# Side-chain replacements in a minibinder for a WD40 repeat protein

The target is a WD40 repeat domain-containing protein from Streptomycetaceae.

Target sequence: MSAAAVFTAPDGTPRLAIGGDRTVWIWDPATGTQDAPPFTGHDDRVSAAAVFTAPDGTPRLATGGYDEMVRIWDPATGTQDGPPLTGHDGRVLAVAAFTAPDGTPRLATGSHDQTVRIWNLRTRTAHTLFLADPVHVLAEHRGLLIAGTSSGYLAIDISSVPTSTA

Starting minibinder: MSLLGKLFKKAGQDIGTGLIKAREVFKGKVKPEYNAKVVELMIKMFDTAEEDPEKALKEFMEDFKEKLPDYSVEFDEKTNTFEVTEN

Predicted starting complex, target first:
């Protein structure tokens, strides 16, 4: 089971990010080769990945792992964009990126700790929903977050998720 | 007015906080390899339901039966949830 996401490199061509054992591999599908050294920092399997556009218009990669951490990467440099997002007390199994109503990027993460966290990426804090069931799948669509849990599927209305003030 | 609004009339009591409403839509599980397909069908249902809730329900049930034939799906009108069992 691996995590994968597609992003656009600075030269305008696609790249595939693939989560592995402690690493994220960057693959150039046009050449069939690894594009750069793998990204390191996770202490266990990388199980989820998503891409979003930072406010400066450049791509970012979010990864979640069995080390209970969510990490944000600048895929052009392979460096982490700030410290990890912490708070989950279990494997991070799902990551979904979405745009809040104010136009800012947000991240939803799902965990074996039975929670979904909705992150404010500027403050690096989250609104936490306790679902009382491990969360394996997340997908966002038009302000609706679909969460697949161990016992079924939920719909979560995230169109009114509070915005933290600075 | 919206399907989302009608579906979430009880969400804050069941599983979510008062600020974020959550609603159980689907009880029962499918094998993990089918999760992406279930999510796809749910998205299509919610998109259709904004204009035509009865069509959305009918098409979801038809699509589910066609694409996941190893499972049975029933809609419970009392709870407004789908129940899924393996055949």
């Amino acid at each position: 089971m691996s995590a994968a996401a597609v992003f656009t490199a600075p030269d305008g061509t696609p790249r595939l990010a693939i989560g592995g054992d402690r690493t994220v591999w960057i693959w150039d599908p046009a050449t069939g080769t690894q594009d750069a050294p793998p990204f390191t920092g996770h202490d266990d399997r990388v199980s989820a990945a998503a891409v979003f556009t930072a406010p400066d218009g450049t791509p970012r990669l979010a990864t979640g792992g069995y080390d209970e951490m969510v990490r944000i990467w600048d895929p052009a440099t392979g460096t982490q964009d700030g410290p990890p997002l912490t708070g989950h007390d279990g494997r991070v199994l799902a990551v979904a990126a979405f745009t809040a109503p104010d136009g800012t990027p947000r991240l939803a993460t799902g965990s074996h700790d039975q929670t979904v966290r909705i992150w404010n990426l500027r403050t690096r804090t989250a609104h936490t929903l306790f679902l009382a069931d491990p969360v394996h799948v997340l997908a966002e669509h038009r302000g609706l977050l679909i969460a697949g849990t161990s016992s079924g599927y939920l719909a979560i209305d995230i169109s009114s998720v509070p915005t933290s003030t600075a | 007015m919206s399907l989302l609004g009608k579906l979430f009339k009880k969400a804050g009591q069941d599983i979510g906080t008062g600020l974020i409403k959550a609603r159980e839509v689907f009880k029962g599980k499918v094998k993990p390899e089918y999760n992406a397909k279930v999510v796809e069908l749910m998205i299509k249902m919610f998109d259709t339901a904004e204009e035509d809730p009865e069509k959305a329900l009918k098409e979801f049930m038809e699509d589910f039966k066609e694409k996941l034939p190893d499972y049975s799906v029933e809609f419970d009108e009392k709870t407004n949830t789908f129940e899924v069992t393996e055949n």

Every structure here, and every gain, loss or lack of change, comes from computation rather than measurement.

## Ile20Thr/Gly28Arg

Problem: With the starting design as the current lead, what do the binder loop replacements Ile20Thr/Gly28Arg do?

Solution: They are expected to reduce affinity. Ile20 rests against target His127, Leu129 and Val161, whereas the smaller, more polar threonine meets Ile156. Gly28 shares a backbone hydrogen bond with target Ser151, but arginine only brushes that stretch. Either loss could outweigh the packing gained by binder Asn35 and Val39.

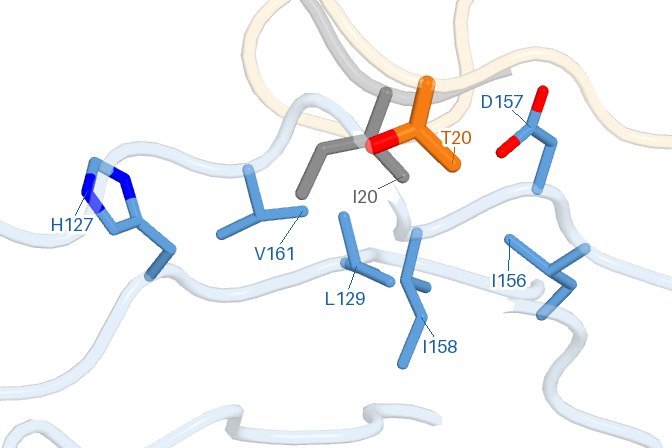
Ile20Thr, with the old side chain gray, the new one orange, and target residues including His127, Leu129, Ile156 and Val161 blue. Throughout, dashed lines are the polar contacts of just the one model drawn; the discussion ignores those that don't recur across predictions.

## Thr17Glu

Problem: Does adding a negative charge to a binder loop through Thr17Glu matter?

Solution: The mutant ranks about the same and is not kept. Threonine grazes target Thr128 and Leu129, and glutamate grazes His127, so there is probably little interaction to gain or lose.

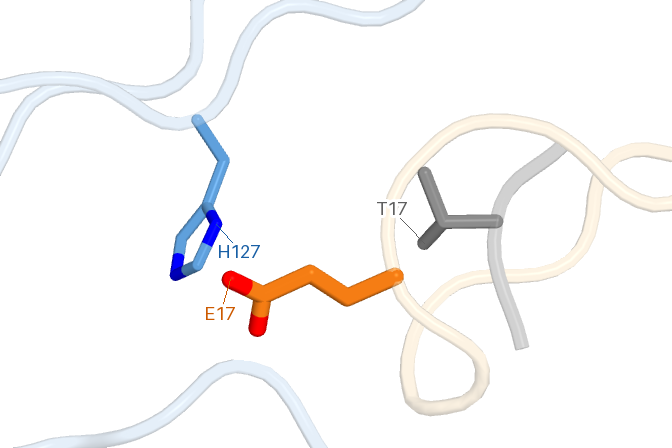
Thr17Glu near target His127, with the old binder overlaid on the new pose.

## Thr17Arg/Asn35Val

Problem: How does Thr17Arg/Asn35Val, altering that loop and the binder's second helix, fare?

Solution: The calculation disfavors it. Asn35 lies against target Val137 and hydrogen-bonds to Tyr153, a bond that valine's side chain cannot make. That is a plausible cost, but the mutant cannot be placed reliably on the target, and Arg17 may also contribute.

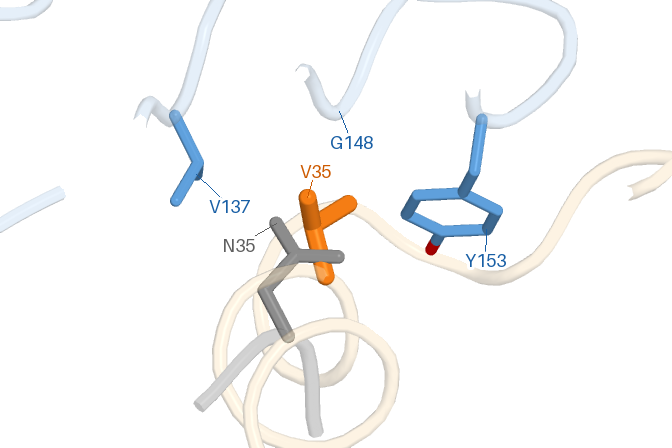
Asn35Val with target Val137, Gly148 and Tyr153.

## Asp47Leu

Problem: What happens when Asp47Leu removes a charge from the binder's second helix?

Solution: Affinity is expected to fall. Asp47 hydrogen-bonds to target His141 and forms a salt bridge with Arg142. Leucine can do neither, which suggests that the carboxylate matters, although the mutant's binding geometry is uncertain.

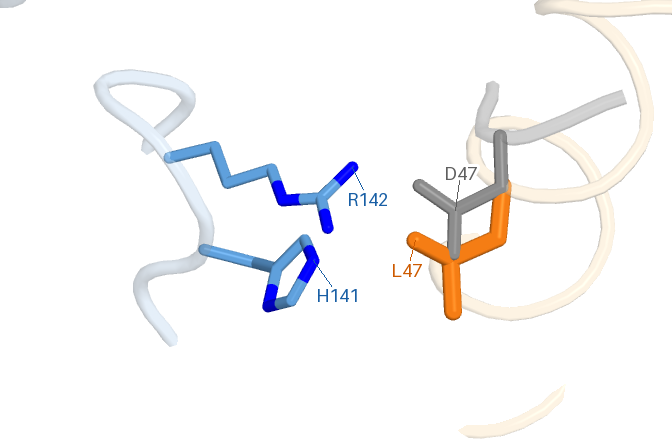
Asp47Leu beside target His141 and Arg142.

## Phe26Lys/Val38Ile

Problem: Where does Phe26Lys/Val38Ile, in the binder's first strand and second helix, rank?

Solution: It ranks far worse. Both original side chains lean on target Tyr153, and Phe26 also bonds to its backbone. A charged lysine may suit this hydrophobic cluster poorly, but no dependable model of the complex emerges to separate the two effects.

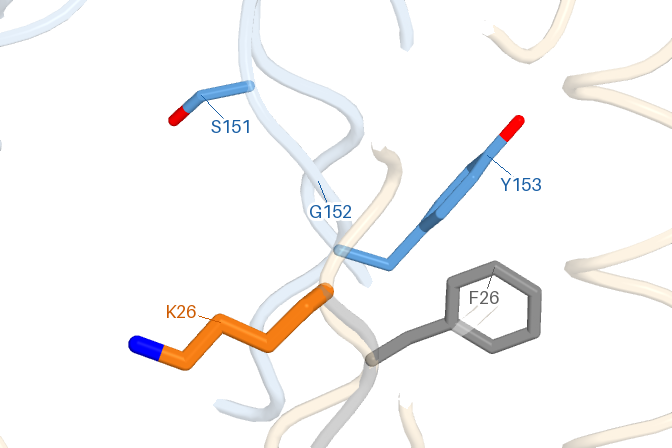
Phe26Lys overlaid on the earlier pose, with target Ser151, Gly152 and Tyr153.

## Arg23Ile/Lys27Phe

Problem: What follows when Arg23Ile/Lys27Phe makes the binder's first strand more hydrophobic?

Solution: The pair is strongly disfavored by the calculation. Arg23 makes a backbone hydrogen bond with target Ala155, while Lys27 only skims Ser151. These contacts do not explain so large a drop, and the mutant's placement is unresolved. Losing two positive charges is one possible cause.

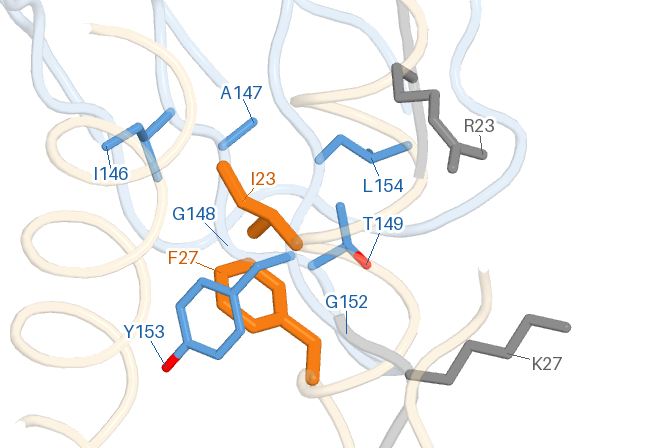
Arg23Ile/Lys27Phe overlaid on the earlier pose, with target residues including Ile146, Tyr153 and Leu154.

## Glu24Leu

Problem: What follows when Glu24Leu makes the same strand more hydrophobic?

Solution: This replacement is expected to enhance affinity greatly, and the mutant becomes the current lead. Glu24 lies against target Leu154, whereas Leu24 makes a backbone hydrogen bond with Ala155. Nearby contacts rearrange: binder Ile20 trades target His127 for Ile156, and binder Val25 loses its backbone bond to target Tyr153. Since the new bond does not use leucine's side chain, the benefit may come from removing an acid from a nonpolar neighborhood.

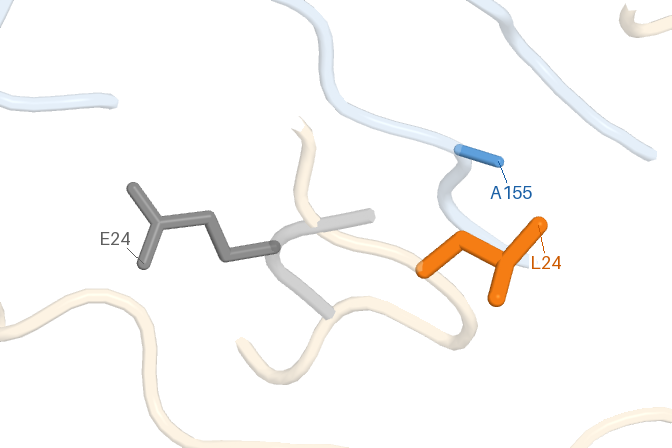
Glu24Leu near target Ala155, with the old binder overlaid on the new pose.

## Val38Ile

Problem: With Leu24 carried forward, what does Val38Ile do alone?

Solution: Predicted affinity is essentially unchanged, and valine stays. Both side chains touch target Tyr153, so the extra carbon seems to add nothing useful. This points to lysine as the likelier cause of the drop with Phe26Lys/Val38Ile.

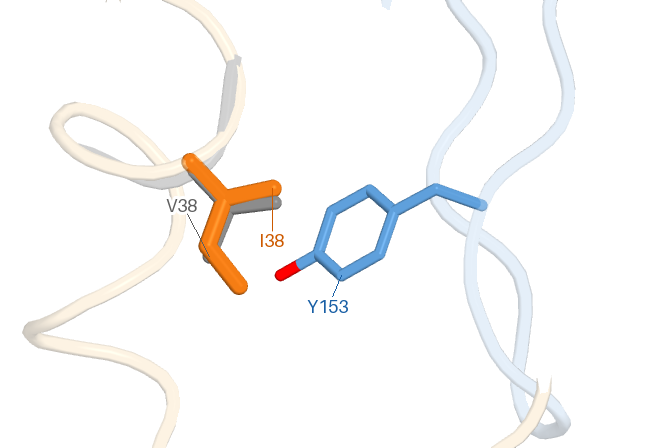
Val38Ile beside target Tyr153.

## Ile15Ser/Asn35Lys

Problem: How does the binder respond to Ile15Ser/Asn35Lys, in a loop and the second helix?

Solution: A large reduction in affinity is expected. Ile15 nestles against target Leu131 and Leu154, and Asn35 engages Val137 and Tyr153, but neither new residue holds a lasting contact. The binder shifts, with its Lys21 taking over from Arg23 in bonding to the backbone of target Ala155. Either replacement, or both, may remove an anchor.

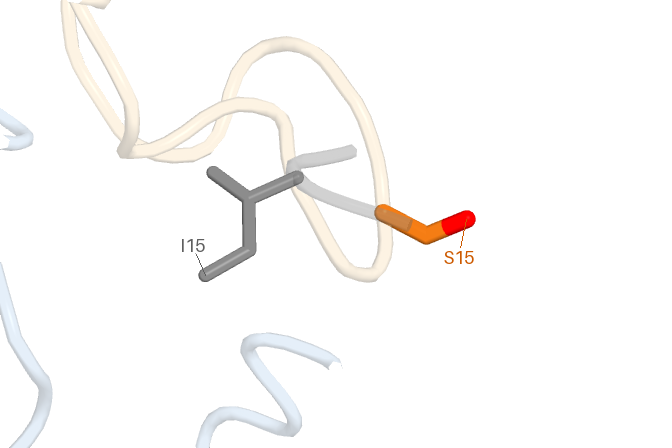
Ile15Ser, with the old binder overlaid on the new pose and no target residue near enough to draw.

## Phe26Tyr/Val39Phe

Problem: What comes of Phe26Tyr/Val39Phe, which adds a hydroxyl to the binder's first strand and a ring to its second helix?

Solution: The mutant ranks worse. Tyr26 retains the contacts with target Tyr153 and adds Gly152. Val39 meets target Ile146, while Phe39 also reaches Val137, Ala139 and Tyr153. However, binder Leu24 loses its bond to target Ala155, and binder Asn35 loses touch with Val137. The added bulk may win contacts at the expense of the overall fit.

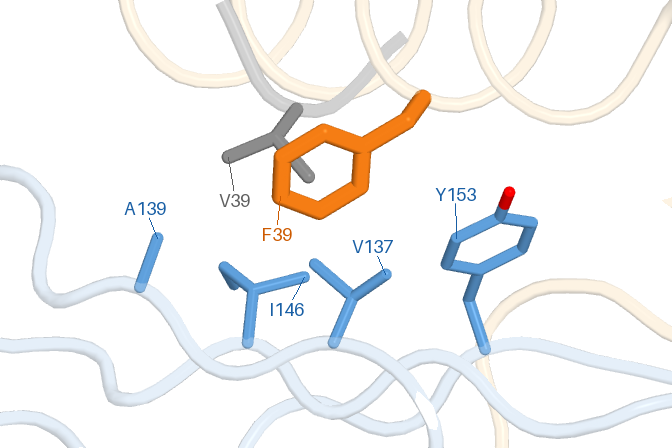
Val39Phe among target Val137, Ala139, Ile146 and Tyr153.

## Val38Phe/Ile43Ser

Problem: Val38Phe/Ile43Ser enlarges one side chain of the binder's second helix and shrinks another. What is the net effect?

Solution: The calculation is about neutral, so the current lead stands. Phe38 still meets target Tyr153, while Ser43 keeps His141 but gives up Ile146. Binder Lys29 and Val30 gain contacts with Tyr153 as Asn35 and Met42 lose packing there. Gains and losses may cancel, or both replacements may simply be tolerated.

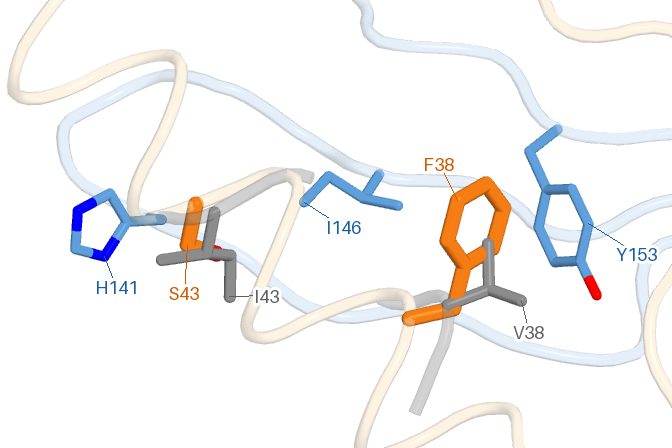
Val38Phe/Ile43Ser with target His141, Ile146 and Tyr153.

## Phe26Met/Glu83Thr

Problem: How does Phe26Met/Glu83Thr, in the binder's first and third strands, compare?

Solution: It is favored by the calculation and becomes the current lead. Met26 preserves phenylalanine's packing and backbone bond with target Tyr153, and binder Lys29 gains contact with target Ser151. Position 83 has no persistent target contact before or after. Flexible methionine may fit more comfortably, or removing a negative charge may help indirectly, so neither replacement can take sole credit.

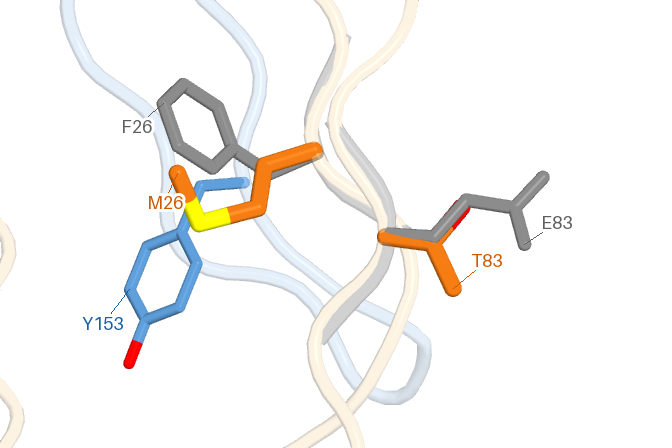
Phe26Met/Glu83Thr, shown with target Tyr153.

## Asn35Gln

Problem: With Leu24, Met26 and Thr83 in place, does lengthening a binder amide through Asn35Gln matter?

Solution: It is expected to reduce affinity. Glutamine keeps the contact with target Val137 but loses the hydrogen bond to Tyr153. Asparagine's shorter reach apparently sets the amide where that bond can form.

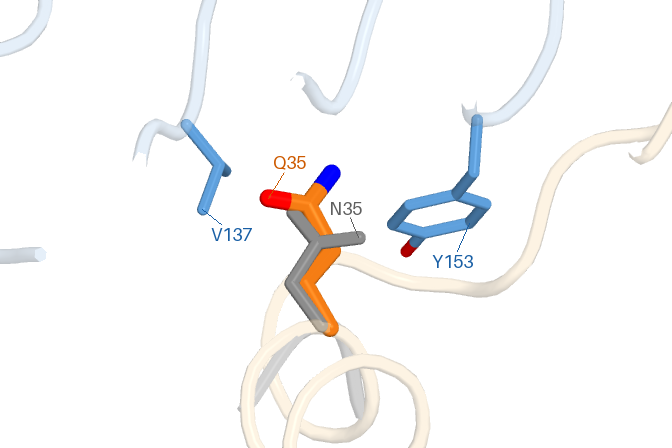
Asn35Gln with target Val137 and Tyr153.

## Leu24Lys

Problem: What does a positive charge in the binder's first strand, from Leu24Lys, do?

Solution: The ranking hardly moves, and leucine is retained. Lys24 lies against target Leu154 and lacks the backbone bond to Ala155, while binder Lys21 gains one to target Asp157. Neither leucine nor its bond seems essential, supporting the idea that Glu24Leu helps mainly by removing the acid.

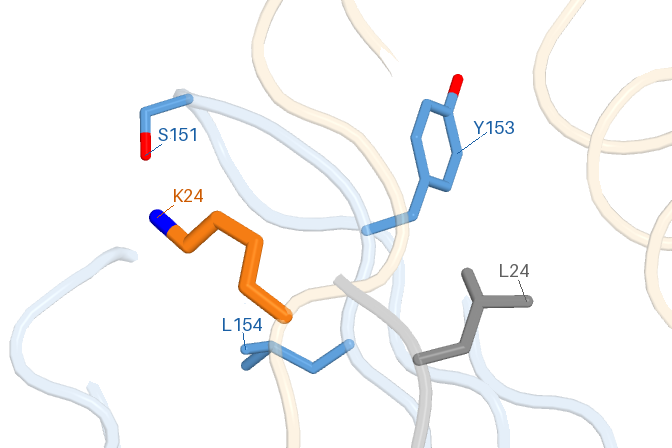
Leu24Lys with target Ser151, Tyr153 and Leu154, the old binder overlaid on the new pose.

## Ile20Gln/Met26Phe

Problem: Where does Ile20Gln/Met26Phe rank, with a polar loop residue and the binder's original strand phenylalanine?

Solution: It ranks worse than the current lead. Ile20 sits against target Leu129 and Ile156, whereas glutamine makes only glancing contact with Val161. Position 26 holds target Tyr153 either way. Lost hydrophobic packing is a likely cost, echoing the Thr20 mutant, but the return to phenylalanine may count too.

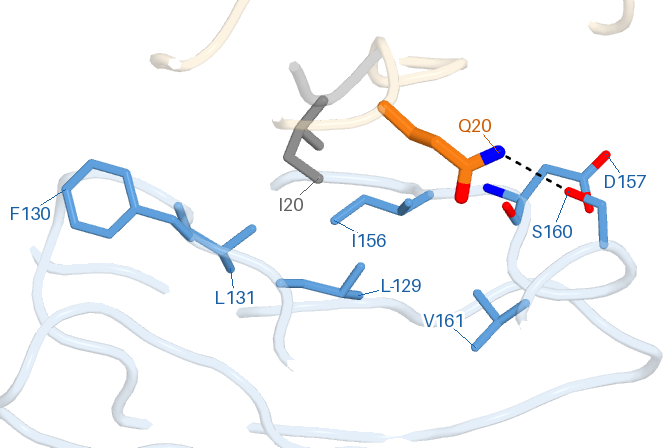
Ile20Gln with target residues including Leu129, Ile156 and Val161.

## Thr17Glu/Leu19Arg

Problem: What results when Thr17Glu/Leu19Arg puts opposite charges in a binder loop?

Solution: No appreciable change in affinity is expected, and the pair is set aside. Glutamate touches target Phe130, as threonine does in the current lead. Neither leucine nor arginine at position 19 engages the target consistently, which may explain the tolerance.

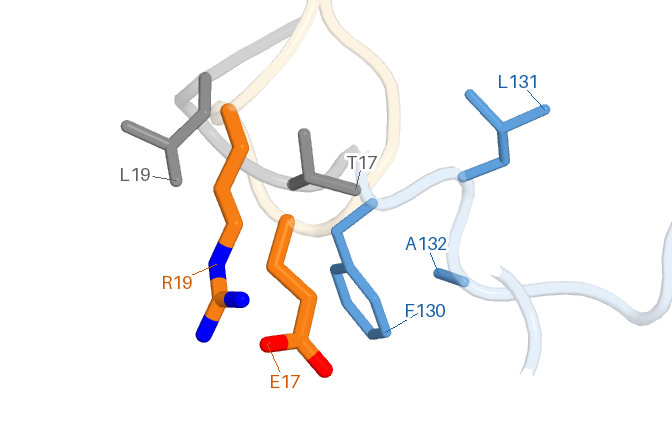
Thr17Glu/Leu19Arg with target Phe130, Leu131 and Ala132.

## Thr17Glu/Val38Ile

Problem: How do the loop and helix replacements Thr17Glu/Val38Ile behave together?

Solution: The mutant ranks roughly level with the current lead, which stays. Ile38 maintains valine's contact with target Tyr153. Position 17 loses its contact with target Phe130, suggesting that this interaction is worth little.

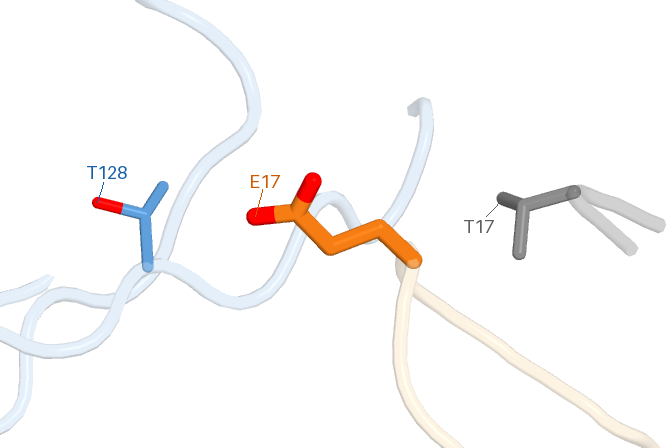
Thr17Glu near target Thr128, with the old binder overlaid on the new pose.

## Val38Ile/Phe46Lys

Problem: What is the effect of Val38Ile/Phe46Lys, both in the binder's second helix?

Solution: The calculation disfavors this mutant. Position 38 still touches target Tyr153, and Lys46 reaches Leu144 as phenylalanine does. Because Val38Ile alone is neutral in an earlier lead, lysine is the likelier cause. A slender, charged side chain is probably a poorer partner for leucine than a broad nonpolar ring.

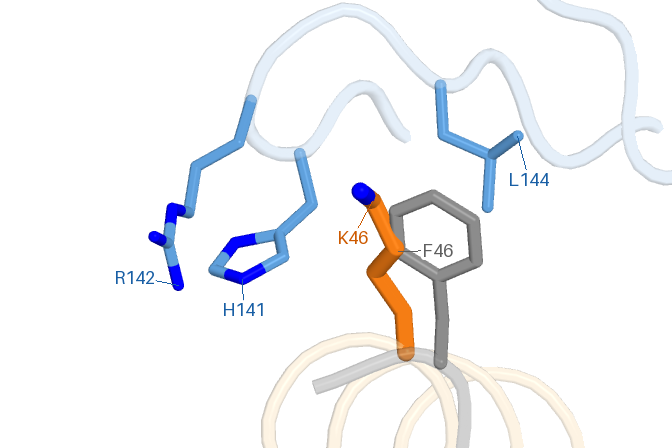
Phe46Lys beside target His141, Arg142 and Leu144.

## The design carrying Glu24Leu/Phe26Met/Glu83Thr

The best design overall carries Glu24Leu/Phe26Met/Glu83Thr. It ranks far better than the start, and its interface is predicted with confidence.

Final sequence: MSLLGKLFKKAGQDIGTGLIKARLVMKGKVKPEYNAKVVELMIKMFDTAEEDPEKALKEFMEDFKEKLPDYSVEFDEKTNTFTVTEN

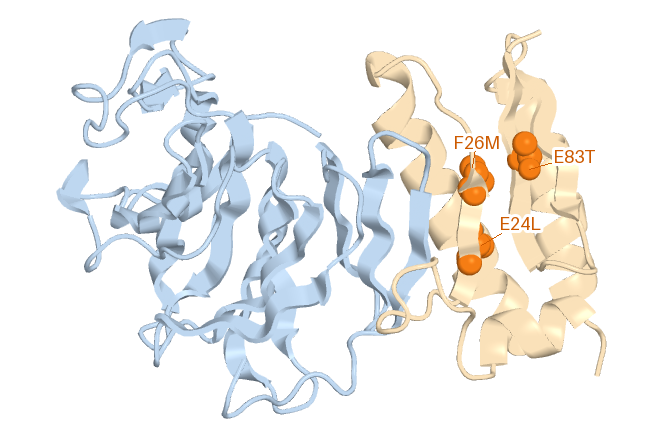
The whole final complex, with the target pale blue, the binder pale orange and the side chains that differ from the start as orange spheres.

## What this target wants from a binder

The predictions favor a binder strand paired with the target's backbone: binder positions 23 and 24 bond to Ala155, position 26 to Tyr153, and the adjoining Gly28 to Ser151. Leucine or lysine suits position 24, while glutamate is disfavored. Position 26 appears to need a nonpolar side chain, methionine in the best design. Binder Arg23 also forms a salt bridge with target Asp157 in that design.

Hydrophobic side chains are favored around this strand. Binder Ile15 covers target Leu131 and Leu154, and binder Ile20 covers Leu129 and Ile156. From the second helix, Val38, Val39, Met42 and Phe46 cover the target surface formed by Leu144, Ile146 and Tyr153. The helix also supplies polar partners: Asn35 for target Tyr153, Asp47 for His141 and Arg142, and Glu50, never varied here, for Arg142.

The calculations tolerate some variation at binder positions 17, 19 and 38. They argue against lengthening Asn35 or making Asp47 nonpolar. With less certainty, because the evidence comes from paired replacements, they also discourage polar residues at 15 and 20, lysine at 26 and 46, bulky residues at 28 and 39, and hydrophobic replacement of Arg23 and Lys27 together.